# Interface substitutions in a minibinder against a Brassica transposase-associated protein

The target is a transposase-associated domain-containing protein from Brassica, possibly a single domain of it.

Target sequence: MSSSNYYHSWIDRTHLDPNTRLLTEEYQRGITEFMGLVQRQPEAKTGMLRCTCSNCKNRKIIKEWDVWTHLYLNGFTRSYKIWYHHGETDY

Starting minibinder sequence: NLKKKLKKLEKKEEKLIKVLMSLFSLQKEKFSIRDILKKMLKKNKKGSPKSKKIISSLNRMRIILNIAIIYVMLEMVKIKKEIKKVEKKIKQ

The two are predicted to dock like this:
């Protein structure tokens, strides 16, 4: 069991491979893990989710598919390691 | 006319959203299957040739899914911009 999952350390790494311009495997898995957590929260019933991409910075509530798109294209807000706004706790 | 064009663009956007959500669902299943297989290989400490072939195929599929997802996302960005442009013209 890796303690790095508590901090989502993959957020600090480059989200795009500079050679392929595709998401790294680690980042792709990380986004999938995040969206799985968010989809399990009660507010997901509305289809509107708080977007934590580097541009929205947890300040916009937008449609689920737009959150996927923003995270894929822009990456995560780097300071957002514990997903407090999305139902995660650090204990 | 502009209203007809808007409706056509909105239908195209709806189709792209459905494709995108299907691709994300497939991606989630592939990671789950790959994690299960990796745990099975670790537990047995031997590599079945069949299991290794499946893991390799899933890795190749991850790359294909990555490309497909980005392509659909870029098309959605184009469609959203076009919808906004048409909506602005209608309000004039």
């Amino acid at each position: 069991m890796s303690s790095s999952n508590y901090y989502h350390s993959w957020i600090d790494r480059t989200h795009l491979d500079p050679n392929t311009r595709l998401l790294t495997e680690e980042y792709q898995r990380g986004i999938t893990e995040f969206m799985g957590l968010v989809q399990r929260q009660p507010e997901a019933k509305t289809g509107m989710l708080r977007c934590t991409c580097s541009n929205c910075k947890n300040r916009k509530i937008i449609k689920e598919w737009d959150v996927w798109t923003h995270l894929y294209l822009n990456g995560f807000t780097r300071s957002y390691k514990i997903w407090y706004h999305h139902g995660e706790t650090d204990y | 006319n502009l209203k007809k064009k808007l409706k056509k663009l909105e239908k195209k956007e709806e189709k792209l959203i459905k494709v995108l959500m299907s691709l994300f669902s497939l991606q989630k299943e592939k990671f789950s299957i790959r994690d299960i297989l990796k745990k099975m290989l670790k537990k047995n400490k031997k590599g079945s040739p069949k299991s290794k072939k499946i893991i390799s195929s899933l890795n190749r599929m991850r790359i294909i899914l990555n490309i497909a997802i980005i392509y659909v996302m870029l098309e959605m960005v184009k469609i959203k911009k076009e919808i906004k442009k048409v909506e602005k013209k209608i309000k004039q």

All structures and binding outcomes described here are predicted by computation, and none has been measured experimentally.

## Step 1

F24->I + Q27->I + D35->E ranks worse than the starting design. In the binder's first helix, F24 originally rests against target W68 and Y72, Q27 hydrogen-bonds to target Q28, T32 and Y72, and D35 forms a salt bridge with target R29. The variant gives up an aromatic ring and an amide and lengthens the acid. It cannot be placed reliably on the target, so the responsible substitution is unknown.

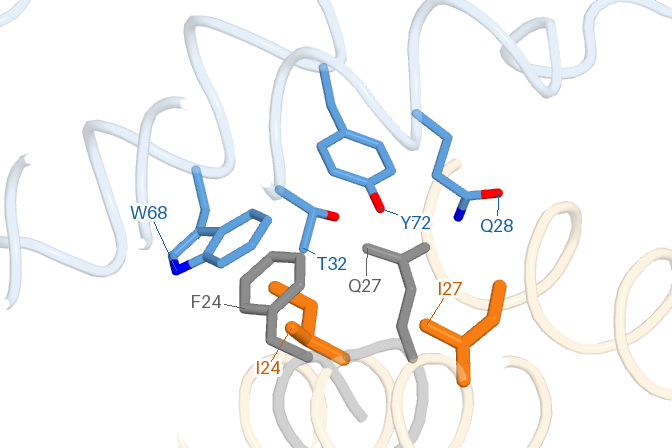
Binder Q27->I and F24->I beside target Q28, T32, W68 and Y72, with old side chains gray, new ones orange and target residues blue. Each close-up shows one of several predicted models, with close polar atoms joined by dashes; the text follows the consensus of the predictions, so the two can differ.

## Step 2

With F24->H + Q27->E + N66->F, predicted affinity decreases relative to the start. Histidine offers target W68 and Y72 a more polar ring, and glutamate cannot donate hydrogen bonds as Q27 can. In the second helix, binder N66 loses the amide that bonds to the backbone of target L23. Any of these could matter, as the modelled arrangement is uncertain.

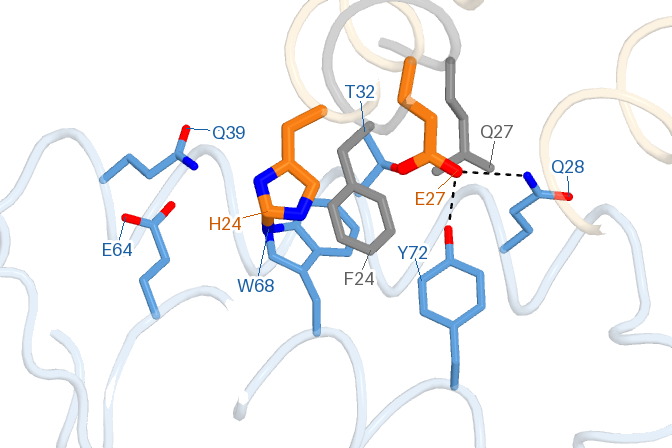
Binder Q27->E and F24->H with target Q28, T32, Q39, E64, W68 and Y72.

## Step 3

M21->V + M73->W + K80->N ranks below the start. Binder M21 originally lies against target E64, W65 and W68, M73 fits among target W68, T69 and Y72, and K80 pairs with target D66. A rigid tryptophan may crowd the space that methionine fills, while valine shortens reach and asparagine removes a charge. No dependable complex emerges to test these explanations.

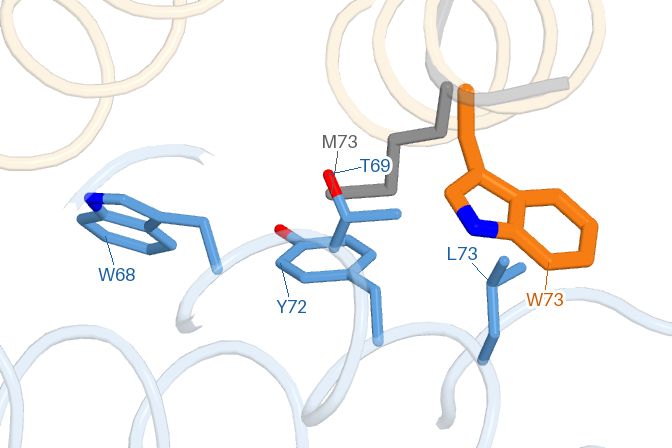
Binder M73->W, overlaid on the earlier design's pose, with target W68, T69, Y72 and L73.

## Step 4

Predicted affinity falls with Q27->Y + R34->Q + I70->F + V77->I. Bulky rings replace binder Q27, beside target Q28, and binder I70, beside target L22. Binder R34 loses the charge that pairs it with target E25, while V77 only grazes target L73 to begin with. Crowding or the missing charge are plausible causes, but the variant's position is unresolved.

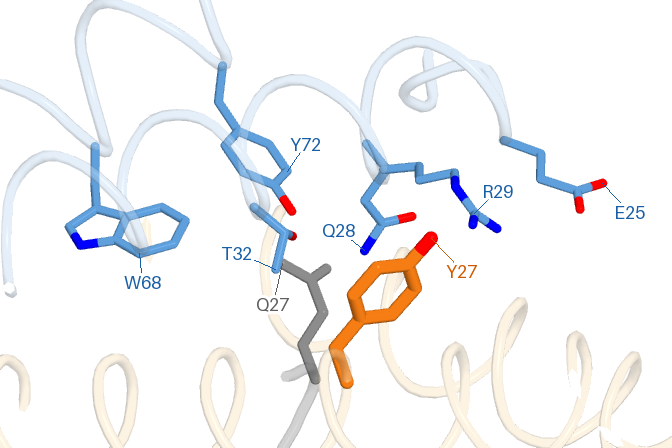
Binder Q27->Y with target E25, Q28, R29, T32, W68 and Y72.

## Step 5

Q27->E + K80->V ranks worse, leaving the starting design as the current lead. Both substitutions make the binder more negative: one puts an acid in place of the amide bonded to target Q28, T32 and Y72, and the other removes the partner of target D66. This may suit a site bearing several acids poorly, although no trustworthy docking is obtained.

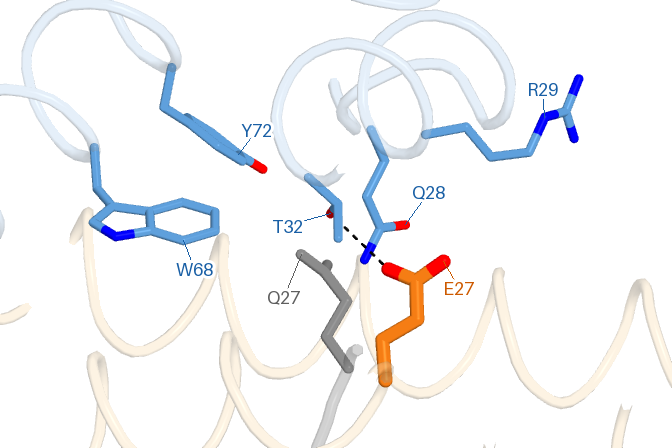
Binder Q27->E with target Q28, R29, T32, W68 and Y72.

## Step 6

I63->L + I67->K ranks far better and becomes the current lead. Both positions lie in the second helix, facing a target loop. Where I63 only brushes target L22, L63 sits against both T20 and L22, suggesting that leucine's shape fits the loop better. K67 keeps the contact with target L22, presumably through its hydrocarbon stem.

Elsewhere, binder L20 and F24 gain contact with target W65, Q27 loses its hydrogen bonds to target T32 and Y72, and E13 approaches the like-charged target D66. The gain may therefore reflect a wider resettling of the interface, and neither substitution can be credited alone.

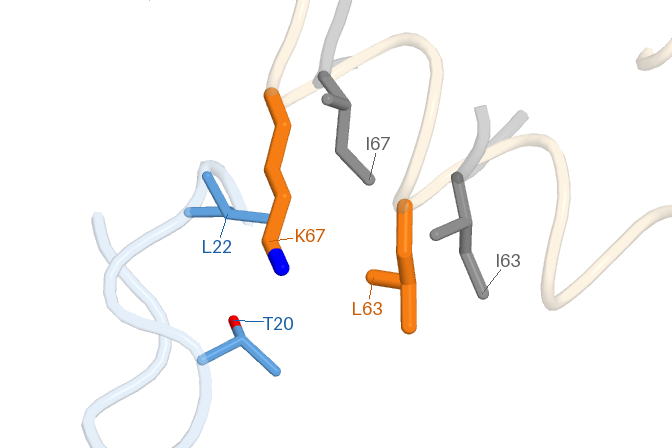
Binder I63->L and I67->K with target T20 and L22.

## Step 7

K67->F + M76->E sharply decreases predicted affinity, and the pair is dropped. F67 touches target L22 as lysine does. Further along the second helix, M76 leans on target W65, whereas E76 loses that contact and sits near target D66. Binder L20 and F24 also leave target W65, though M21 and Q27 gain other contacts. Charge repulsion and poorer coverage of the tryptophan are likely contributors.

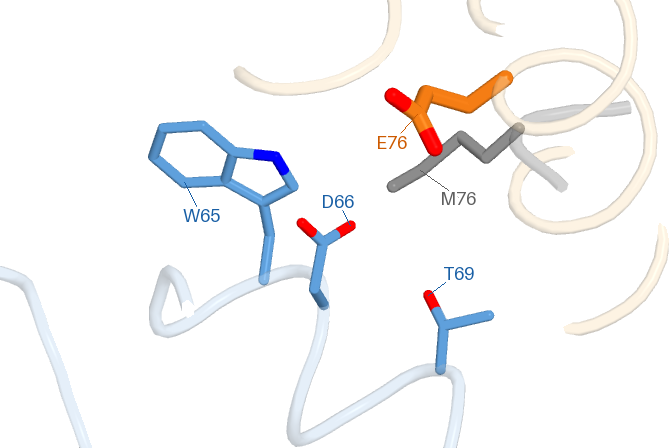
Binder M76->E with target W65, D66 and T69.

## Step 8

Q27->K + F31->S + N66->S + I69->M ranks far worse than the current lead. In that design, binder Q27 hydrogen-bonds to target Q28, F31 contacts target E25, N66 bonds to target Q28 and the L23 backbone, and I69 meets target Y72. The serines may be too short to maintain their share of these contacts, but the variant has no well-defined binding mode.

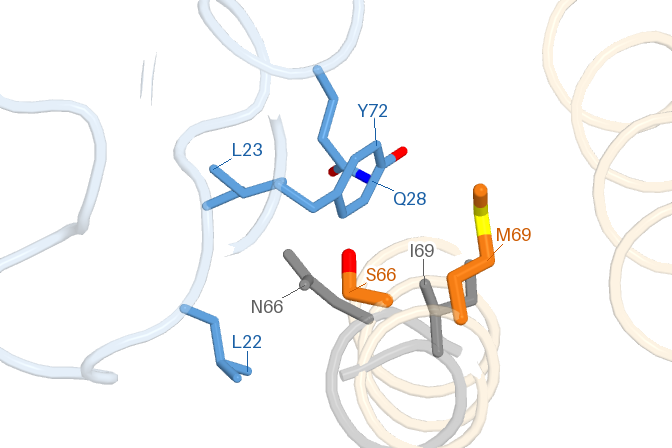
Binder N66->S and I69->M, overlaid on the earlier design's pose, with target L22, L23, Q28 and Y72.

## Step 9

Predicted affinity increases with L16->K + Q27->I + R34->K + S48->G, and all four are carried forward. K34 preserves the salt bridge to target E25 without arginine's close approach to target R29, which plausibly relieves repulsion. I27 trades a hydrogen bond to target Q28 for close packing, so this substitution, also present in step 1, is acceptable here.

Binder positions 16 and 48 make no persistent target contact before or after. Binder F31 gains contact with target Q28 and K80 with target D66, while L20 leaves target W65 and I70 leaves target L73. The individual contributions are not separated.

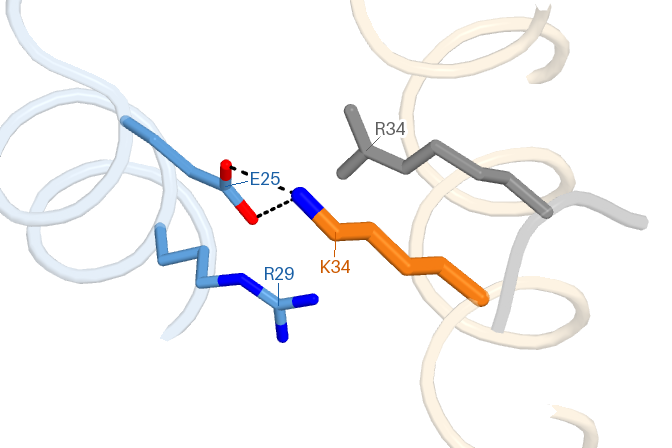
Binder R34->K with target E25 and R29.

## Step 10

F31->Y + R62->Y + L63->F + N66->Q causes a large decrease in predicted affinity. Binder R62, in the second helix, lies along target E25 and hydrogen-bonds to target Q28 and the L23 backbone, whereas Y62 makes no lasting contact. Binder I27 also loses target Q28.

The other changes look benign: Y31 adds a hydrogen bond to target Q28, F63 reaches target T20 and L22, and Q66 bonds to the target L23 backbone. Loss of the arginine is thus the likeliest explanation, though it is not isolated.

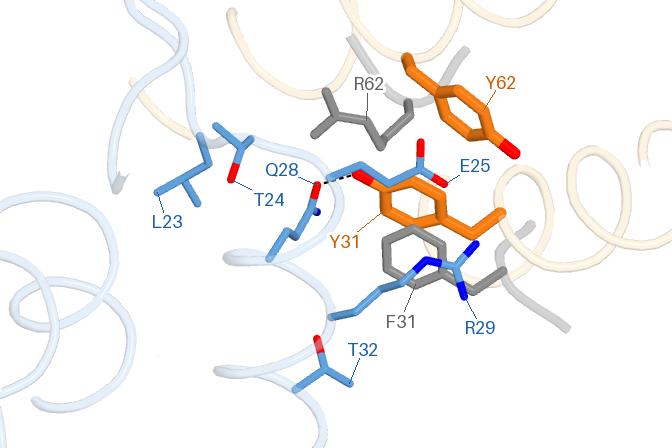
Binder F31->Y and R62->Y with target L23, T24, E25, Q28, R29 and T32.

## Step 11

R62->I + I69->G ranks far below the current lead. Isoleucine cannot reproduce arginine's hydrogen bonds to target L23 and Q28, while glycine removes the side chain that meets target Y72 and may loosen the helix. The modelled complex is unreliable, but the result agrees with step 10 in suggesting a role for binder R62.

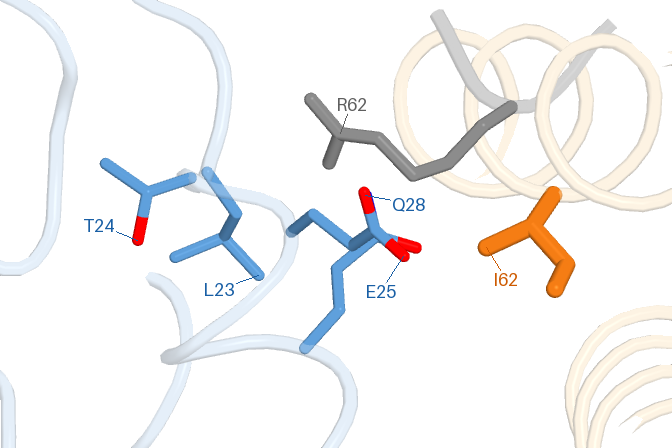
Binder R62->I with target L23, T24, E25 and Q28.

## Step 12

K15->R + I27->V + S57->I + I83->M leaves the ranking essentially unchanged and is not adopted. V27 touches target Q28 just as I27 does, and binder positions 15, 57 and 83 have no stable target contact in either design. Binder K80 loses its packing against target D66, with no evident net cost.

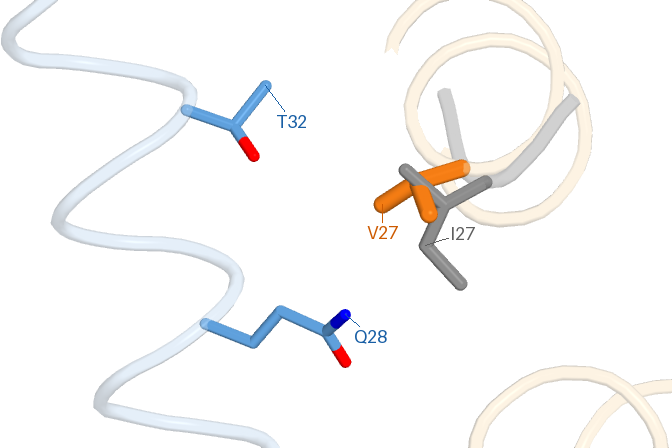
Binder I27->V with target Q28 and T32.

## Step 13

Predicted affinity drops steeply with M21->G + K34->L + N66->E. Leucine cannot keep the salt bridge from binder K34 to target E25, and glutamate brings a charge to where N66 meets the nonpolar target L22. Binder M21 has no consistent contact in the current lead, but glycine could destabilize the first helix. Without a credible placement of the variant, these remain inferences.

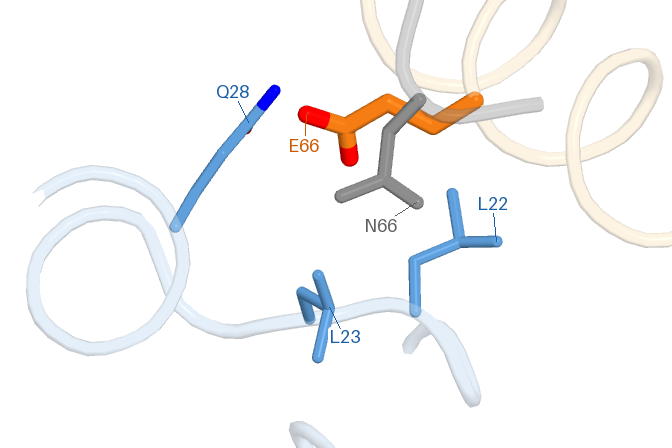
Binder N66->E with target L22, L23 and Q28.

## Step 14

M21->K + F24->M + K30->L ranks better and takes over as the current lead. In the first helix, M24 retains the contacts of F24 with target W68 and Y72 and adds target W65. K21 also reaches that tryptophan, and binder L20 returns to it. Position 30 remains without a regular target contact, and binder K80 loses packing against target D66. Long, flexible side chains appear to cover the aromatic patch well, although no single substitution is tested alone.

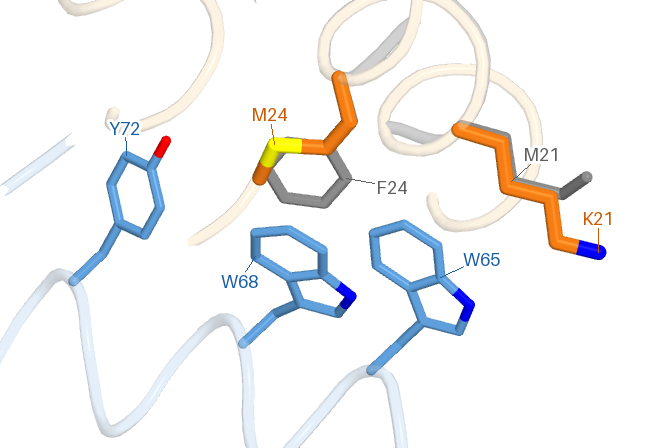
Binder F24->M and M21->K with target W65, W68 and Y72.

## Step 15

M73->G + V77->I lowers predicted affinity and is not kept. Binder M73 spans target W68, T69 and Y72, whereas G73 scarcely reaches T69. I77, like valine, only skims target T69 and L73. Binder M24 also loses target Y72. New contacts by binder R62, N66 and K80 apparently fail to offset the thinner packing on the aromatic patch.

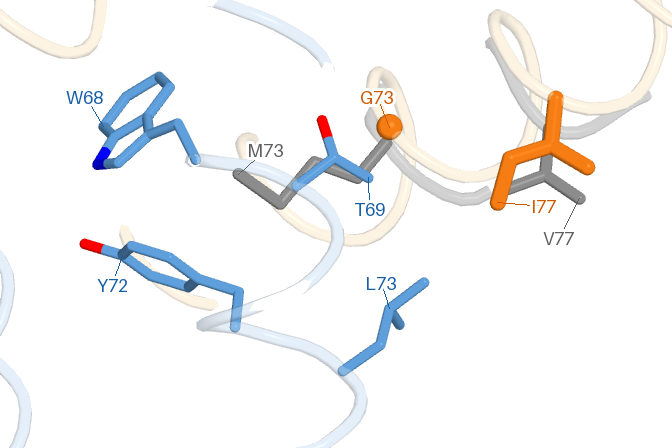
Binder M73->G and V77->I with target W68, T69, Y72 and L73.

## Step 16

L20->S + N66->K + I69->V ranks far worse than the current lead. The substitutions shrink binder L20 and I69, which cover target W65 and Y72 respectively, and replace the amide bonded to the target L23 backbone. Both the aromatic patch and the loop may be affected, but the variant's geometry is too uncertain to tell.

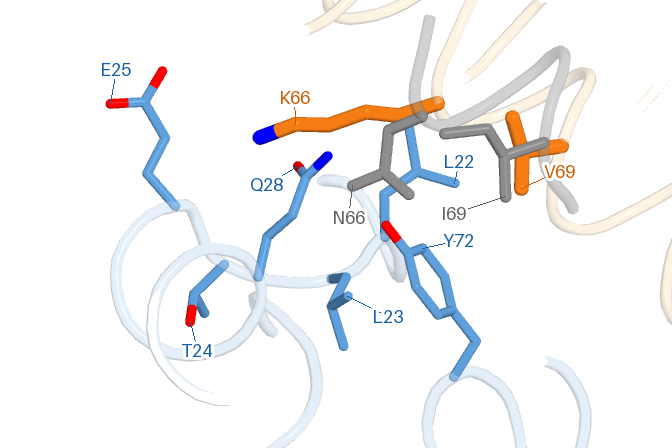
Binder N66->K and I69->V with target L22, L23, T24, E25, Q28 and Y72.

## Final design and target preferences

The best design is that of step 14, which also carries the substitutions of steps 6 and 9. It ranks far better than the start, and its interface is predicted with confidence.

Final sequence: NLKKKLKKLEKKEEKKIKVLKSLMSLIKELFSIKDILKKMLKKNKKGGPKSKKIISSLNRMRLILNKAIIYVMLEMVKIKKEIKKVEKKIKQ

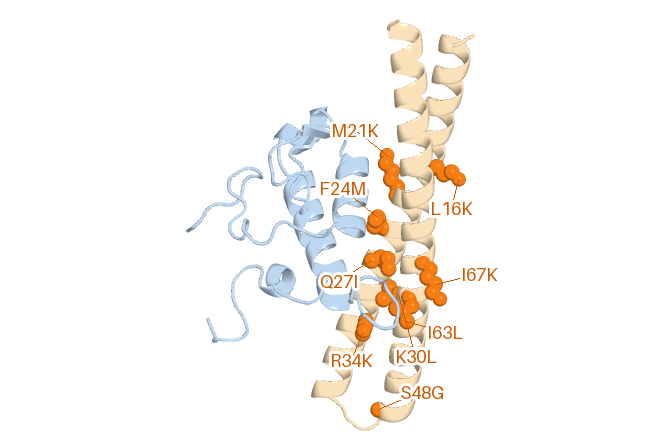
The whole final complex, with the target pale blue, the binder pale orange and side chains that differ from the start as orange spheres.

The predictions favor broad nonpolar coverage of target W65, W68 and Y72. Flexible methionines at binder positions 24 and 73 supply it, supported by I17, L20, K21, I69 and I70. At the loop around target L22 and L23, they favor binder L63 with K67, plus R62 and N66 as hydrogen-bond partners for the backbone.

Along the target helix bearing E25, Q28 and R29, the preferred binder has isoleucine or valine at position 27 and phenylalanine at 31. Salt bridges complete the interface, joining binder K34, D35 and K80 to target E25, R29 and D66, respectively.

The predictions disfavor replacing binder R62, N66, I69 or M73, removing the positive charge at position 34 or 80, and introducing an acid at position 27 or at 76, next to target D66. Every variant with such a change ranks lower, though each also carries other substitutions, so these preferences are inferred from combinations.